Designing a minibinder against acyl-ACP--UDP-N-acetylglucosamine O-acyltransferase

The target, an acyl-ACP--UDP-N-acetylglucosamine O-acyltransferase from Alphaproteobacteria: MHPTSIVHDGALIGNDVSIGAYSIIGPNVILGDGITIHPHVVISGHTSIGKDSNIYSFASIGFPPQDLKHSDDITYLVIGERCLIRENVTIHSGTITGNSITKIGNDCFFMVSAHIAHDCIIGNNVVLINQATLAGHTEIGDYAIIGGLSALHQHVRIGKHAFVAGMTGVEQDLIPFGIAKGVLRRCQLSGLNLIGLKRRDFSKETISLLRACYKTIFNGHNSEIIDRTKMVLNEYPNVAEVSDLANFILDKPNRNLCLPSDKNIIK

The starting binder: MSQADIIEALVKRAIEHAEKNGTGGKTAKNFMKALKKTLSPEDRAKIIELLRELEKKGDFPEIAREMLKIFE

Backbone model:
């Protein structure tokens, strides 16, 4: 054990465990044999980690669920054997209202900055690629791979041997052996953030006007977007929000504008 | 410490927590349900054997019996 590490009384530490500098092991933690803890790791809560697992710096393991309604009730995190947990991975314990446990099987590989929320049930040989994000109550079958920057909605099930492509949001259960993709298209403009505008107290009149301008700019087809944007600016010269929209489009630049899909374009 | 030894320690702690805390019984039940769902047949058998020993010789036999029902 490095001299700067802190292993709280009550922790159960197996044989041949290595704990790096400035790492902290909480009093209710159980570490199996042969585990390597790199520097600056925090393992807290009622957490166990199986033998020969390897936890890299700045991993944060066993803290409570993020839910603001969560009490101080005891819930669990159980991680299996031979797991590889890379830098900045976060793994949370369960909720009383859910499974009271987050459970991870053997031989898993969690790459940099992956997140495993409360009450997840993860099988064996699962790979979470960089910044893969599992919402609460998700289930991942054995040998599944979750691509980088992909996210699972709460309660989603991923079947065994399934593959989720990178940058994919999964809202529905993925069958075993299946592939989910949501990034094969260019990034698409999906309308105005009407909920956000209402939440920030934009008037109904302003929101209605922005919707009309959006339709003129993006749903037209007898001129260029730039020309239609100039028309909108000229028609509403004294409306700040219209000027903000139009001048953004007109000011620039080295990059193309994010555009709606063809399905959203009126012919 | 094997995975079975770790799970044994956690099971014992969960039973103690269930005795001492108002929500601990629900937590221990949920924990056992999750273990049943995810453990190998070999590890499941070890946990069943542990729960039978705890029912017979442990400090909290009624709680051990409730947990054992989950695996039956």
């Amino acid at each position: 054990m490095h001299p700067t590490s802190i292993v709280h009384d009550g922790a159960l530490i197996g044989n041949d465990v290595s704990i790096g500098a400035y790492s902290i092991i909480g009093p209710n933690v159980i570490l199996g044999d042969g585990i390597t803890i790199h520097p600056h790791v925090v393992i807290s809560g009622h957490t166990s980690i199986g033998k020969d697992s390897n936890i890299y710096s700045f991993a944060s393991i066993g803290f409570p669920p993020q839910d603001l309604k969560h009490s101080d009730d005891i819930t669990y995190l159980v991680i299996g054997e031979r797991c590889l947990i890379r830098e900045n991975v976060t793994i949370h314990s369960g909720t009383i209202t859910g499974n009271s446990i987050t459970k991870i099987g053997n031989d898993c590989f969690f790459m940099v900055s992956a997140h495993i929320a409360h009450d997840c049930i993860i099988g064996n040989n699962v790979v979470l690629i960089n910044q893969a994000t599992l919402a609460g109550h998700t289930e991942i079958g054995d040998y599944a791979i979750i691509g980088g920057l992909s996210a699972l909605h709460q309660h989603v099930r991923i079947g065994k041997h399934a593959f989720v492509a990178g940058m994919t949001g999964v809202e529905q259960d993925l069958i075993p052996f299946g592939i989910a993709k949501g990034v094969l298209r260019r990034c698409q403009l999906s309308g105005l953030n009407l909920i956000g505008l209402k939440r920030r107290d934009f008037s109904k009149e302003t929101i209605s006007l922005l919707r009309a301008c959006y339709k003129t700019i993006f749903n037209g087809h007898n001129s260029e977007i730039i020309d239609r944007t100039k028309m909108v600016l000229n028609e509403y010269p004294n409306v700040a929000e219209v000027s903000d929209l139009a001048n953004f489009i007109l000011d620039k630049p080295n990059r193309n504008l994010c555009l709606p899909s063809d399905k959203n374009i009126i012919k | 410490m094997s995975q079975a030894d770790i799970i044994e320690a956690l099971v014992k702690r969960a039973i103690e927590h269930a005795e001492k805390n108002g929500t601990g019984g629900k937590t221990a039940k949920n924990f056992m349900k999750a273990l049943k769902k995810t453990l190998s047949p070999e590890d499941r058998a070890k946990i069943i054997e542990l729960l039978r020993e705890l029912e017979k010789k442990g400090d909290f036999p009624e709680i051990a019996r409730e947990m054992l029902k989950i695996f039956e």

All structures and binding outcomes here are computed predictions, and none has been measured.

1. What does I6L do, where the binder's first helix rests on the target's I30? Predicted binding is reduced. Leucine still meets I30 and also reaches the target's G32, so the extra contact is no help. The site may prefer the shape of isoleucine, which branches closer to the backbone.

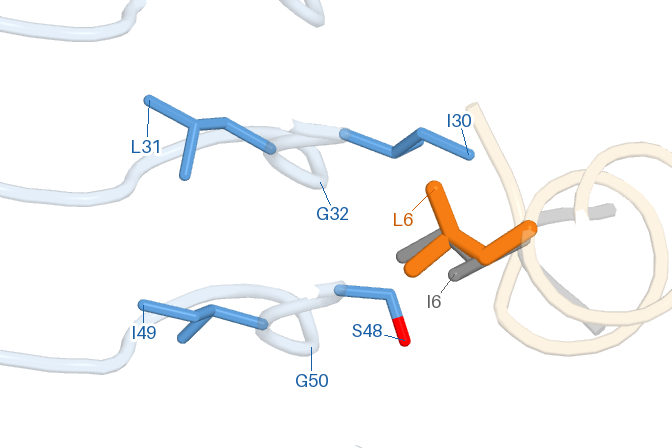
I6L beside target I30 and G32, with the old side chain gray, the new one orange and target residues blue. Here and below, any dashes link polar atoms that lie close in one sampled model; a bond that most other predictions lack is treated as absent in the text.

2. How do M1R, I6S and K37H fare together? Binder M1 and I6 both touch the target's I30, M1 hydrogen-bonds to its D33 through the backbone, and K37 has no steady partner. Predicted binding is greatly reduced, and the candidate cannot be placed reliably. Stripping nonpolar cover from I30 is a plausible cause, though no substitution can be singled out.

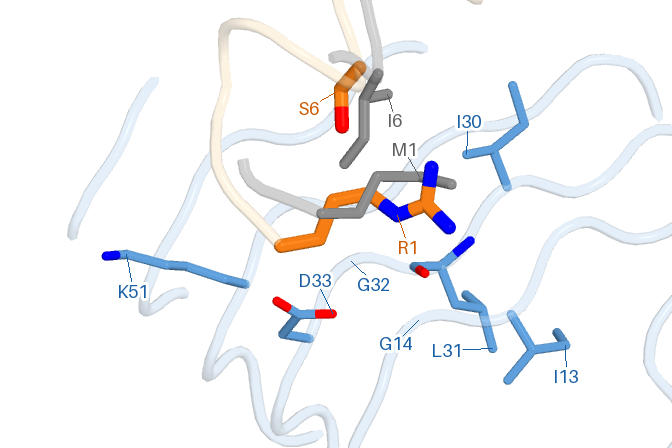
M1R and I6S, laid onto the incumbent's pose, near target I30 and D33.

3. In the binder's second helix, N30 touches and hydrogen-bonds to the target's S100. What follows from N30K? Predicted binding is essentially unchanged, and the incumbent stays. Lysine lies against the target's I96 and bonds to its backbone, perhaps offsetting the loss of S100 and of contacts that binder K26 and T27 made nearby.

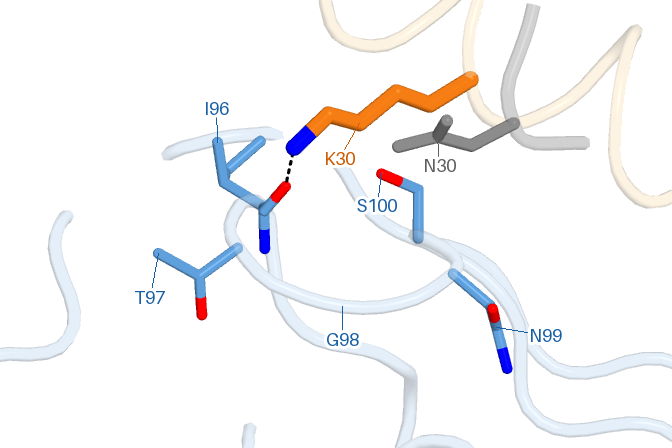
N30K beside the target loop from I96 to S100.

4. Binder R13 hydrogen-bonds to the backbone of the target's G10 and N28 while leaning on its I30. What happens with R13W? Predicted binding is sharply reduced, with no dependable pose. A rigid, bulky ring probably cannot replace a flexible side chain whose tip offers hydrogen bonds in several directions.

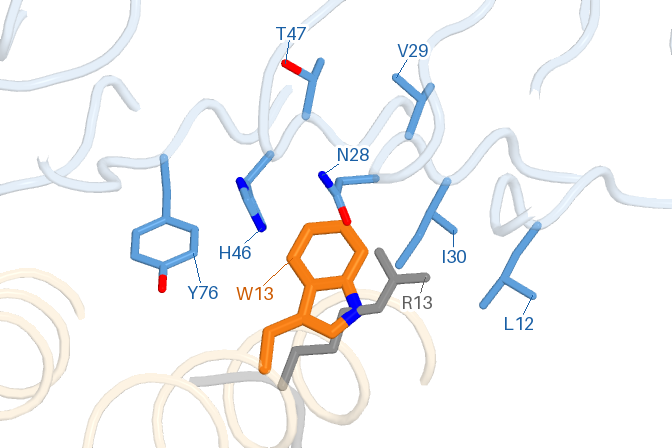
R13W near target N28, I30 and H46.

5. And R13Q, which puts a neutral polar side chain at those same contacts? Predicted binding is reduced. Glutamine only grazes the target's N28, I30, H46 and Y76. Binder M1 picks up the target's L12, but T23, K26 and T27 in the second helix each give up a contact. Polarity alone seems insufficient without arginine's reach.

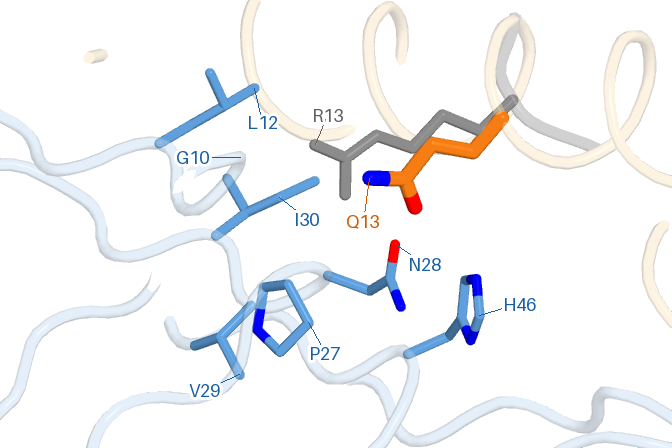
R13Q near target G10, N28 and I30.

6. What comes of F31I, K37R and F71M together? Binder F31 sits against the target's Y76 and I101, while K37 and F71 have no steady partners. Predicted binding is improved, and this candidate becomes the incumbent. I31 keeps both contacts and adds the target's S100, R37 forms a salt bridge with its E139, and M71 stays unengaged. Binder L35 now meets the target's K103, although L10, R13 and A34 each shed a contact. The smaller side chain at 31 and the new charge pair could both help, but their shares are unknown.

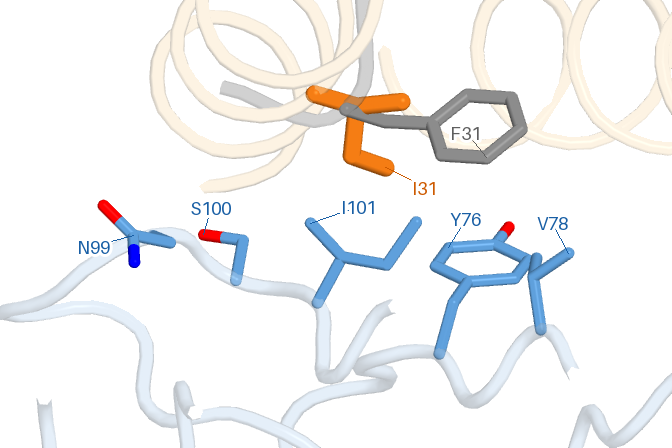
F31I among target Y76, S100 and I101.

7. In this incumbent, binder N30 touches the target's N99 and S100 and hydrogen-bonds to S100 and the backbone of I96 and G98. What does N30K do here? Predicted binding is strongly reduced. Lysine keeps the I96 bond but not those to G98 and S100, and binder T27 leaves the target's Y76. Asparagine is more fully engaged than in the starting design, which may explain why the same substitution now has a cost.

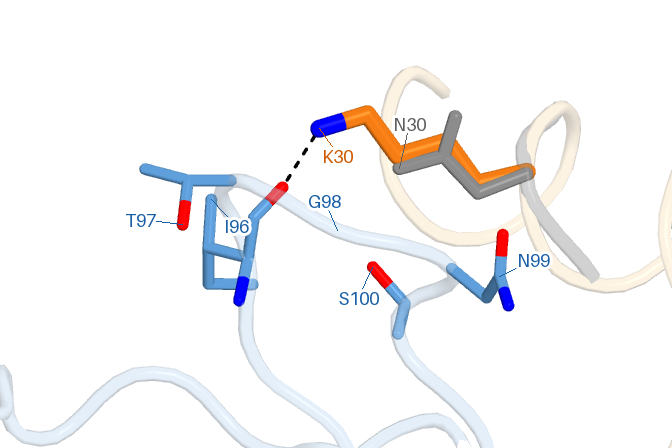
N30K near target I96, G98 and S100.

8. How does the first helix respond to Q3I, L10F and R13K? Binder Q3 touches the target's E81 and bonds to it through the backbone, L10 meets its Y76, and R13 holds its N28 and I30. Predicted binding is reduced by a wide margin, and the candidate finds no settled position. Losing arginine is a suspect, given the earlier substitutions there, but crowding by phenylalanine or the change at 3 could also contribute.

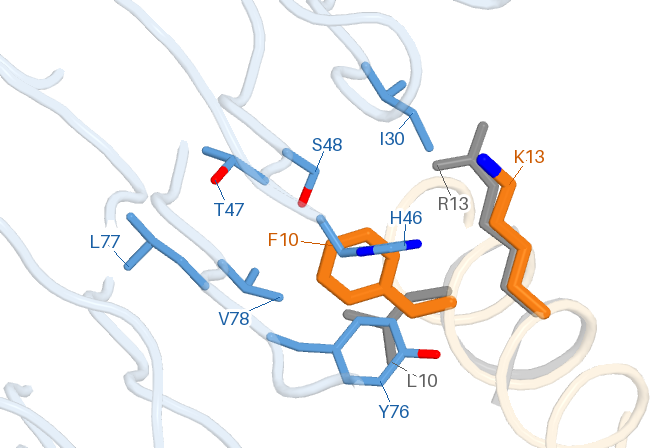
L10F and R13K near target I30, S48 and Y76.

9. What about Q3L, A14E and T27N? Binder Q3 lies by the target's E81, A14 just brushes its Y76, and T27 rests on Y76 and S100. Predicted binding is reduced. L3 keeps E81 and adds the target's G80, E14 hydrogen-bonds to Y76, and N27 bonds to S100 and the backbone of I74. However, position 27 leaves Y76, and binder N30 no longer nestles against S100. The new hydrogen bonds may not repay the lost packing and the cost of shedding water.

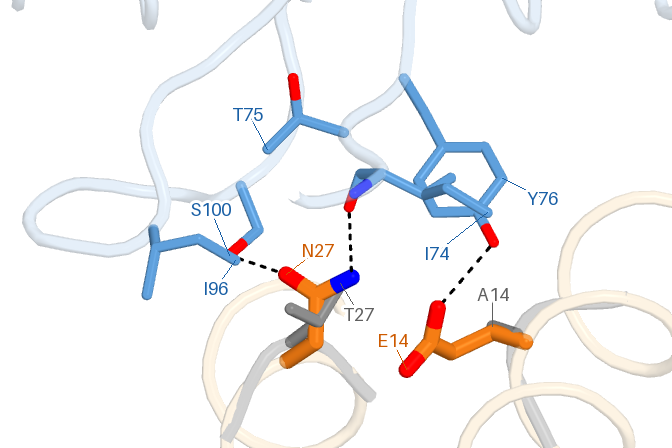
T27N and A14E near target I74, Y76 and S100.

10. Suppose Q3L comes with A14L and I31N instead? Binder Q3 and A14 adjoin the target's E81 and Y76 respectively, and I31 lies against its Y76, S100 and I101. Predicted binding is greatly reduced. L3 scarcely reaches E81, L14 meets Y76, and N31 keeps Y76 and I101 while bonding to the S100 backbone. Binder R13 regains its bond to the target's G10, but N30 loses its bond to I96. A polar amide in a largely nonpolar spot is one likely liability, though it is not tested alone.

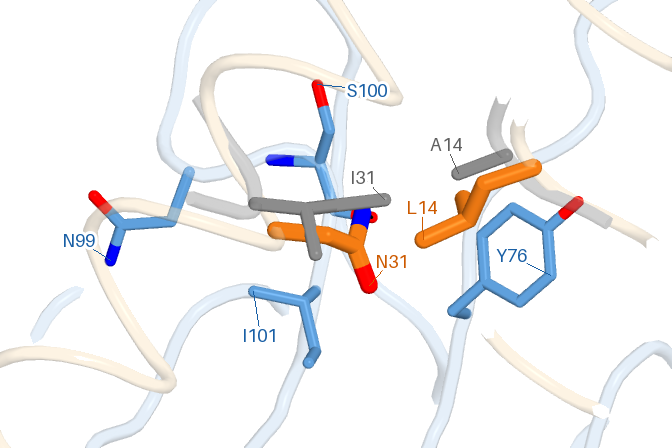
I31N and A14L near target Y76, S100 and I101.

11. Binder A34 only skims the target's I101 and I121, so what does A34G change? Predicted binding is reduced. Glycine retains just a faint contact with I101, while binder Q3 and N30 lose hydrogen bonds to the target's E81 and S100, and T27 leaves its Y76. Removing the methyl group probably leaves a gap and loosens the helix.

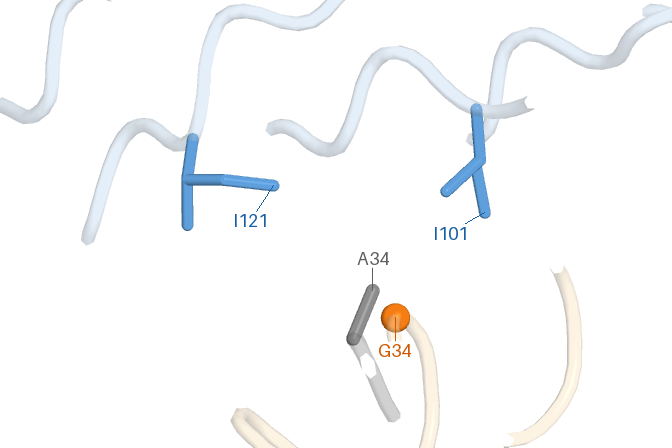
A34G opposite target I101 and I121.

12. What is the effect of I6D, T27I and N30T? Binder I6 covers the target's I30, T27 meets its Y76 and S100, and N30 bonds to the loop from I96 to S100. Predicted binding is severely reduced, and the placement is uncertain. A charge against a nonpolar residue and a shorter side chain at the loop could each do harm, but the effects cannot be separated.

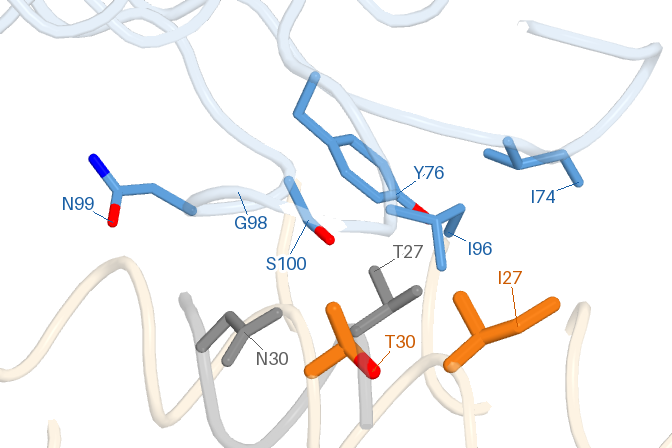
N30T and T27I near target Y76, I96 and S100.

13. How does I6F do on its own, with an aromatic ring replacing the isoleucine against the target's I30? Predicted binding is heavily reduced, and no trustworthy pose emerges. Since leucine also falls short here, the position seems to need a particular size and shape as well as hydrophobicity.

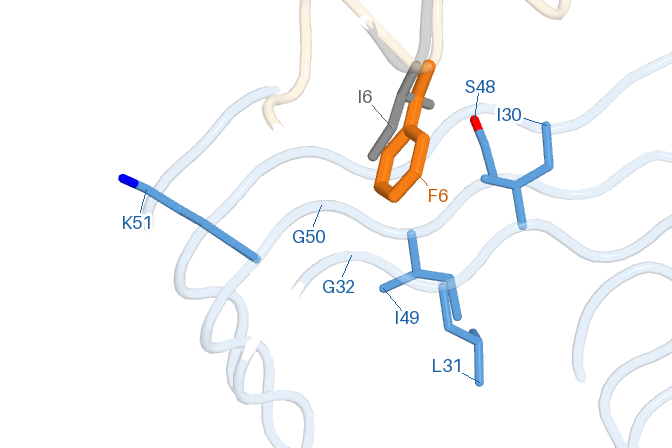
I6F near target I30, G32 and S48.

14. Binder T27 rests on the target's Y76 and S100. Where does T27M lead? Predicted binding is reduced. Methionine keeps both partners and adds the target's I96, so the contacts do not explain the result. Restraining a long, flexible side chain may cost more than it returns.

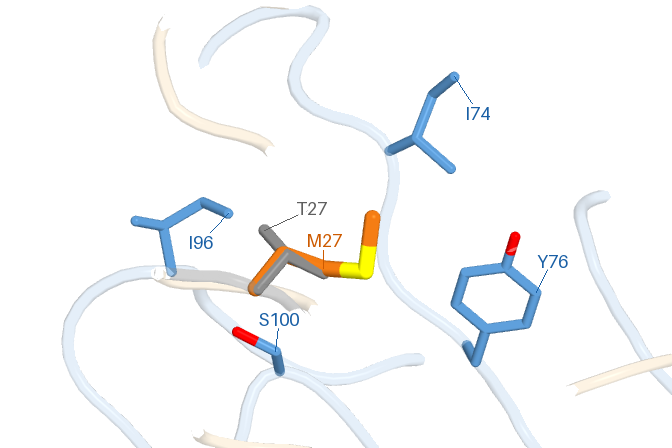
T27M among target Y76, I96 and S100.

15. In the first helix, binder A9 makes only glancing contact with the target's I30. What does A9E bring? Predicted binding is improved, and the substitution joins the incumbent. Glutamate lies against the target's L12 and I30 with no salt bridge apparent. Its hydrocarbon stem likely covers these nonpolar residues while its charged tip stays in water.

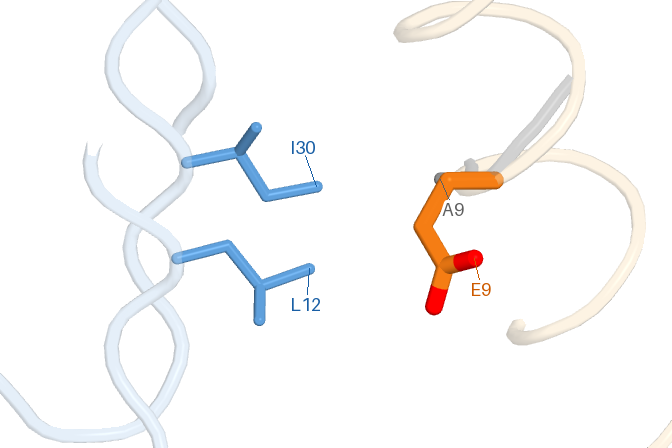
A9E beside target L12 and I30.

16. With E9 in place, binder N30 still bonds to the target's I96, G98 and S100. How does N30K fare now? Predicted binding is reduced. Lysine keeps the backbone bonds to I96 and G98 and the contact with N99, but loses S100, while binder K26 and T27 part from I96 and Y76. All the N30K candidates lose that T27 contact, suggesting that the longer side chain disturbs how the helix sits.

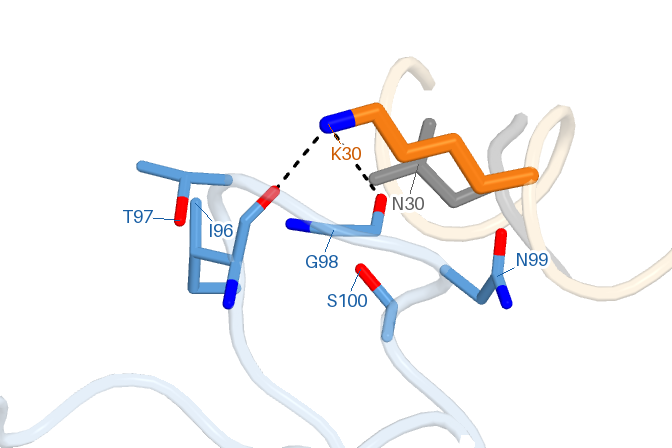
N30K alongside target I96, G98, N99 and S100.

17. Binder K26 leans on the target's I96. Does K26R make a difference? Predicted binding is about the same, so the incumbent keeps lysine. Arginine makes the same contact, probably because either residue can lay its hydrocarbon stem against I96.

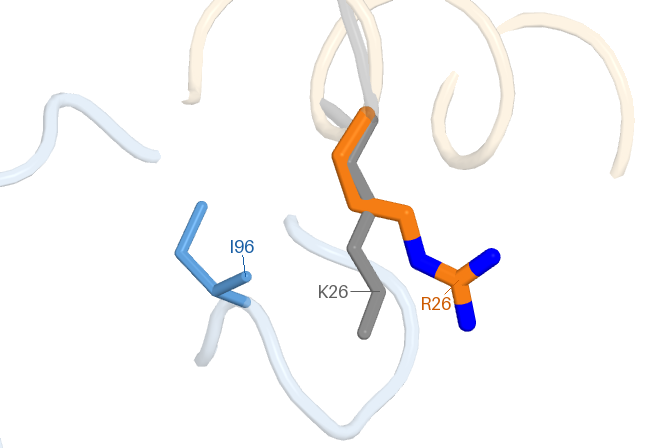
K26R beside target I96.

18. What happens with A34V, where the binder's alanine lightly touches the target's I101? Predicted binding is improved, and valine is carried forward. It fits against the target's N99, I101, K103 and I121. The progression from glycine through alanine to valine suggests a hollow that a small branched side chain can fill.

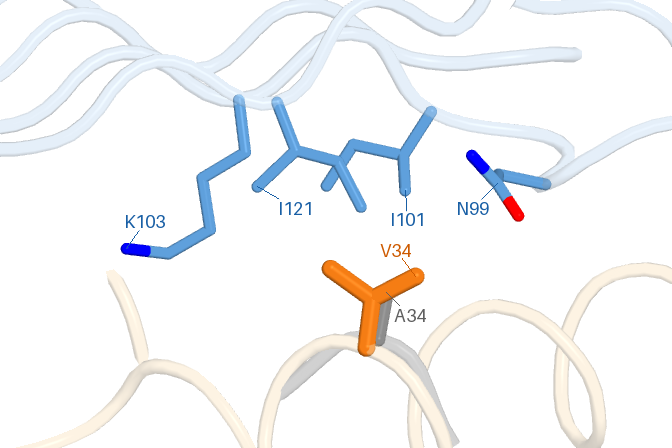
A34V among target N99, I101, K103 and I121.

The best design overall carries A9E, F31I, A34V, K37R and F71M. Its interface is modelled with confidence, and its predicted binding is greatly improved over the start.

Its sequence: MSQADIIEELVKRAIEHAEKNGTGGKTAKNIMKVLKRTLSPEDRAKIIELLRELEKKGDFPEIAREMLKIME

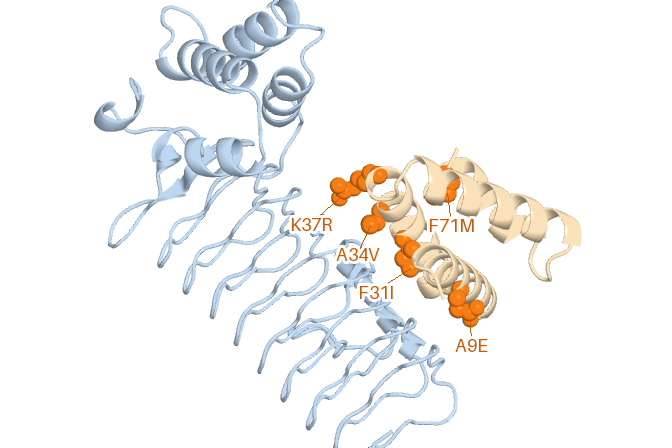
The final complex, with the target pale blue, the binder pale orange and side chains that differ from the start as orange spheres.

The predictions favor nonpolar cover for the target's I30, supplied by binder M1, I6 and the stems of E9 and R13. Isoleucine is preferred to leucine or phenylalanine at 6, and glutamate to alanine at 9, where it also reaches the target's L12. Arginine at 13, which bonds to the target's N28 backbone, does better than glutamine or tryptophan.

Along the second helix, they favor compact side chains: threonine at 27 against the target's Y76, asparagine at 30 for hydrogen bonds to its I96 to S100 loop, and valine at 34 against its I101 and I121. Isoleucine at 31 and arginine at 37, paired with the target's E139, are supported only as part of a group with M71. Position 26 accepts lysine or arginine.

The predictions argue against glycine at 34, long side chains at 27 and 30 and, less certainly, polar residues at 6 and 31. Added contacts alone are a poor guide: the individual substitutions that improve predicted binding both extend an alanine toward nonpolar target surface while leaving the established contacts in place.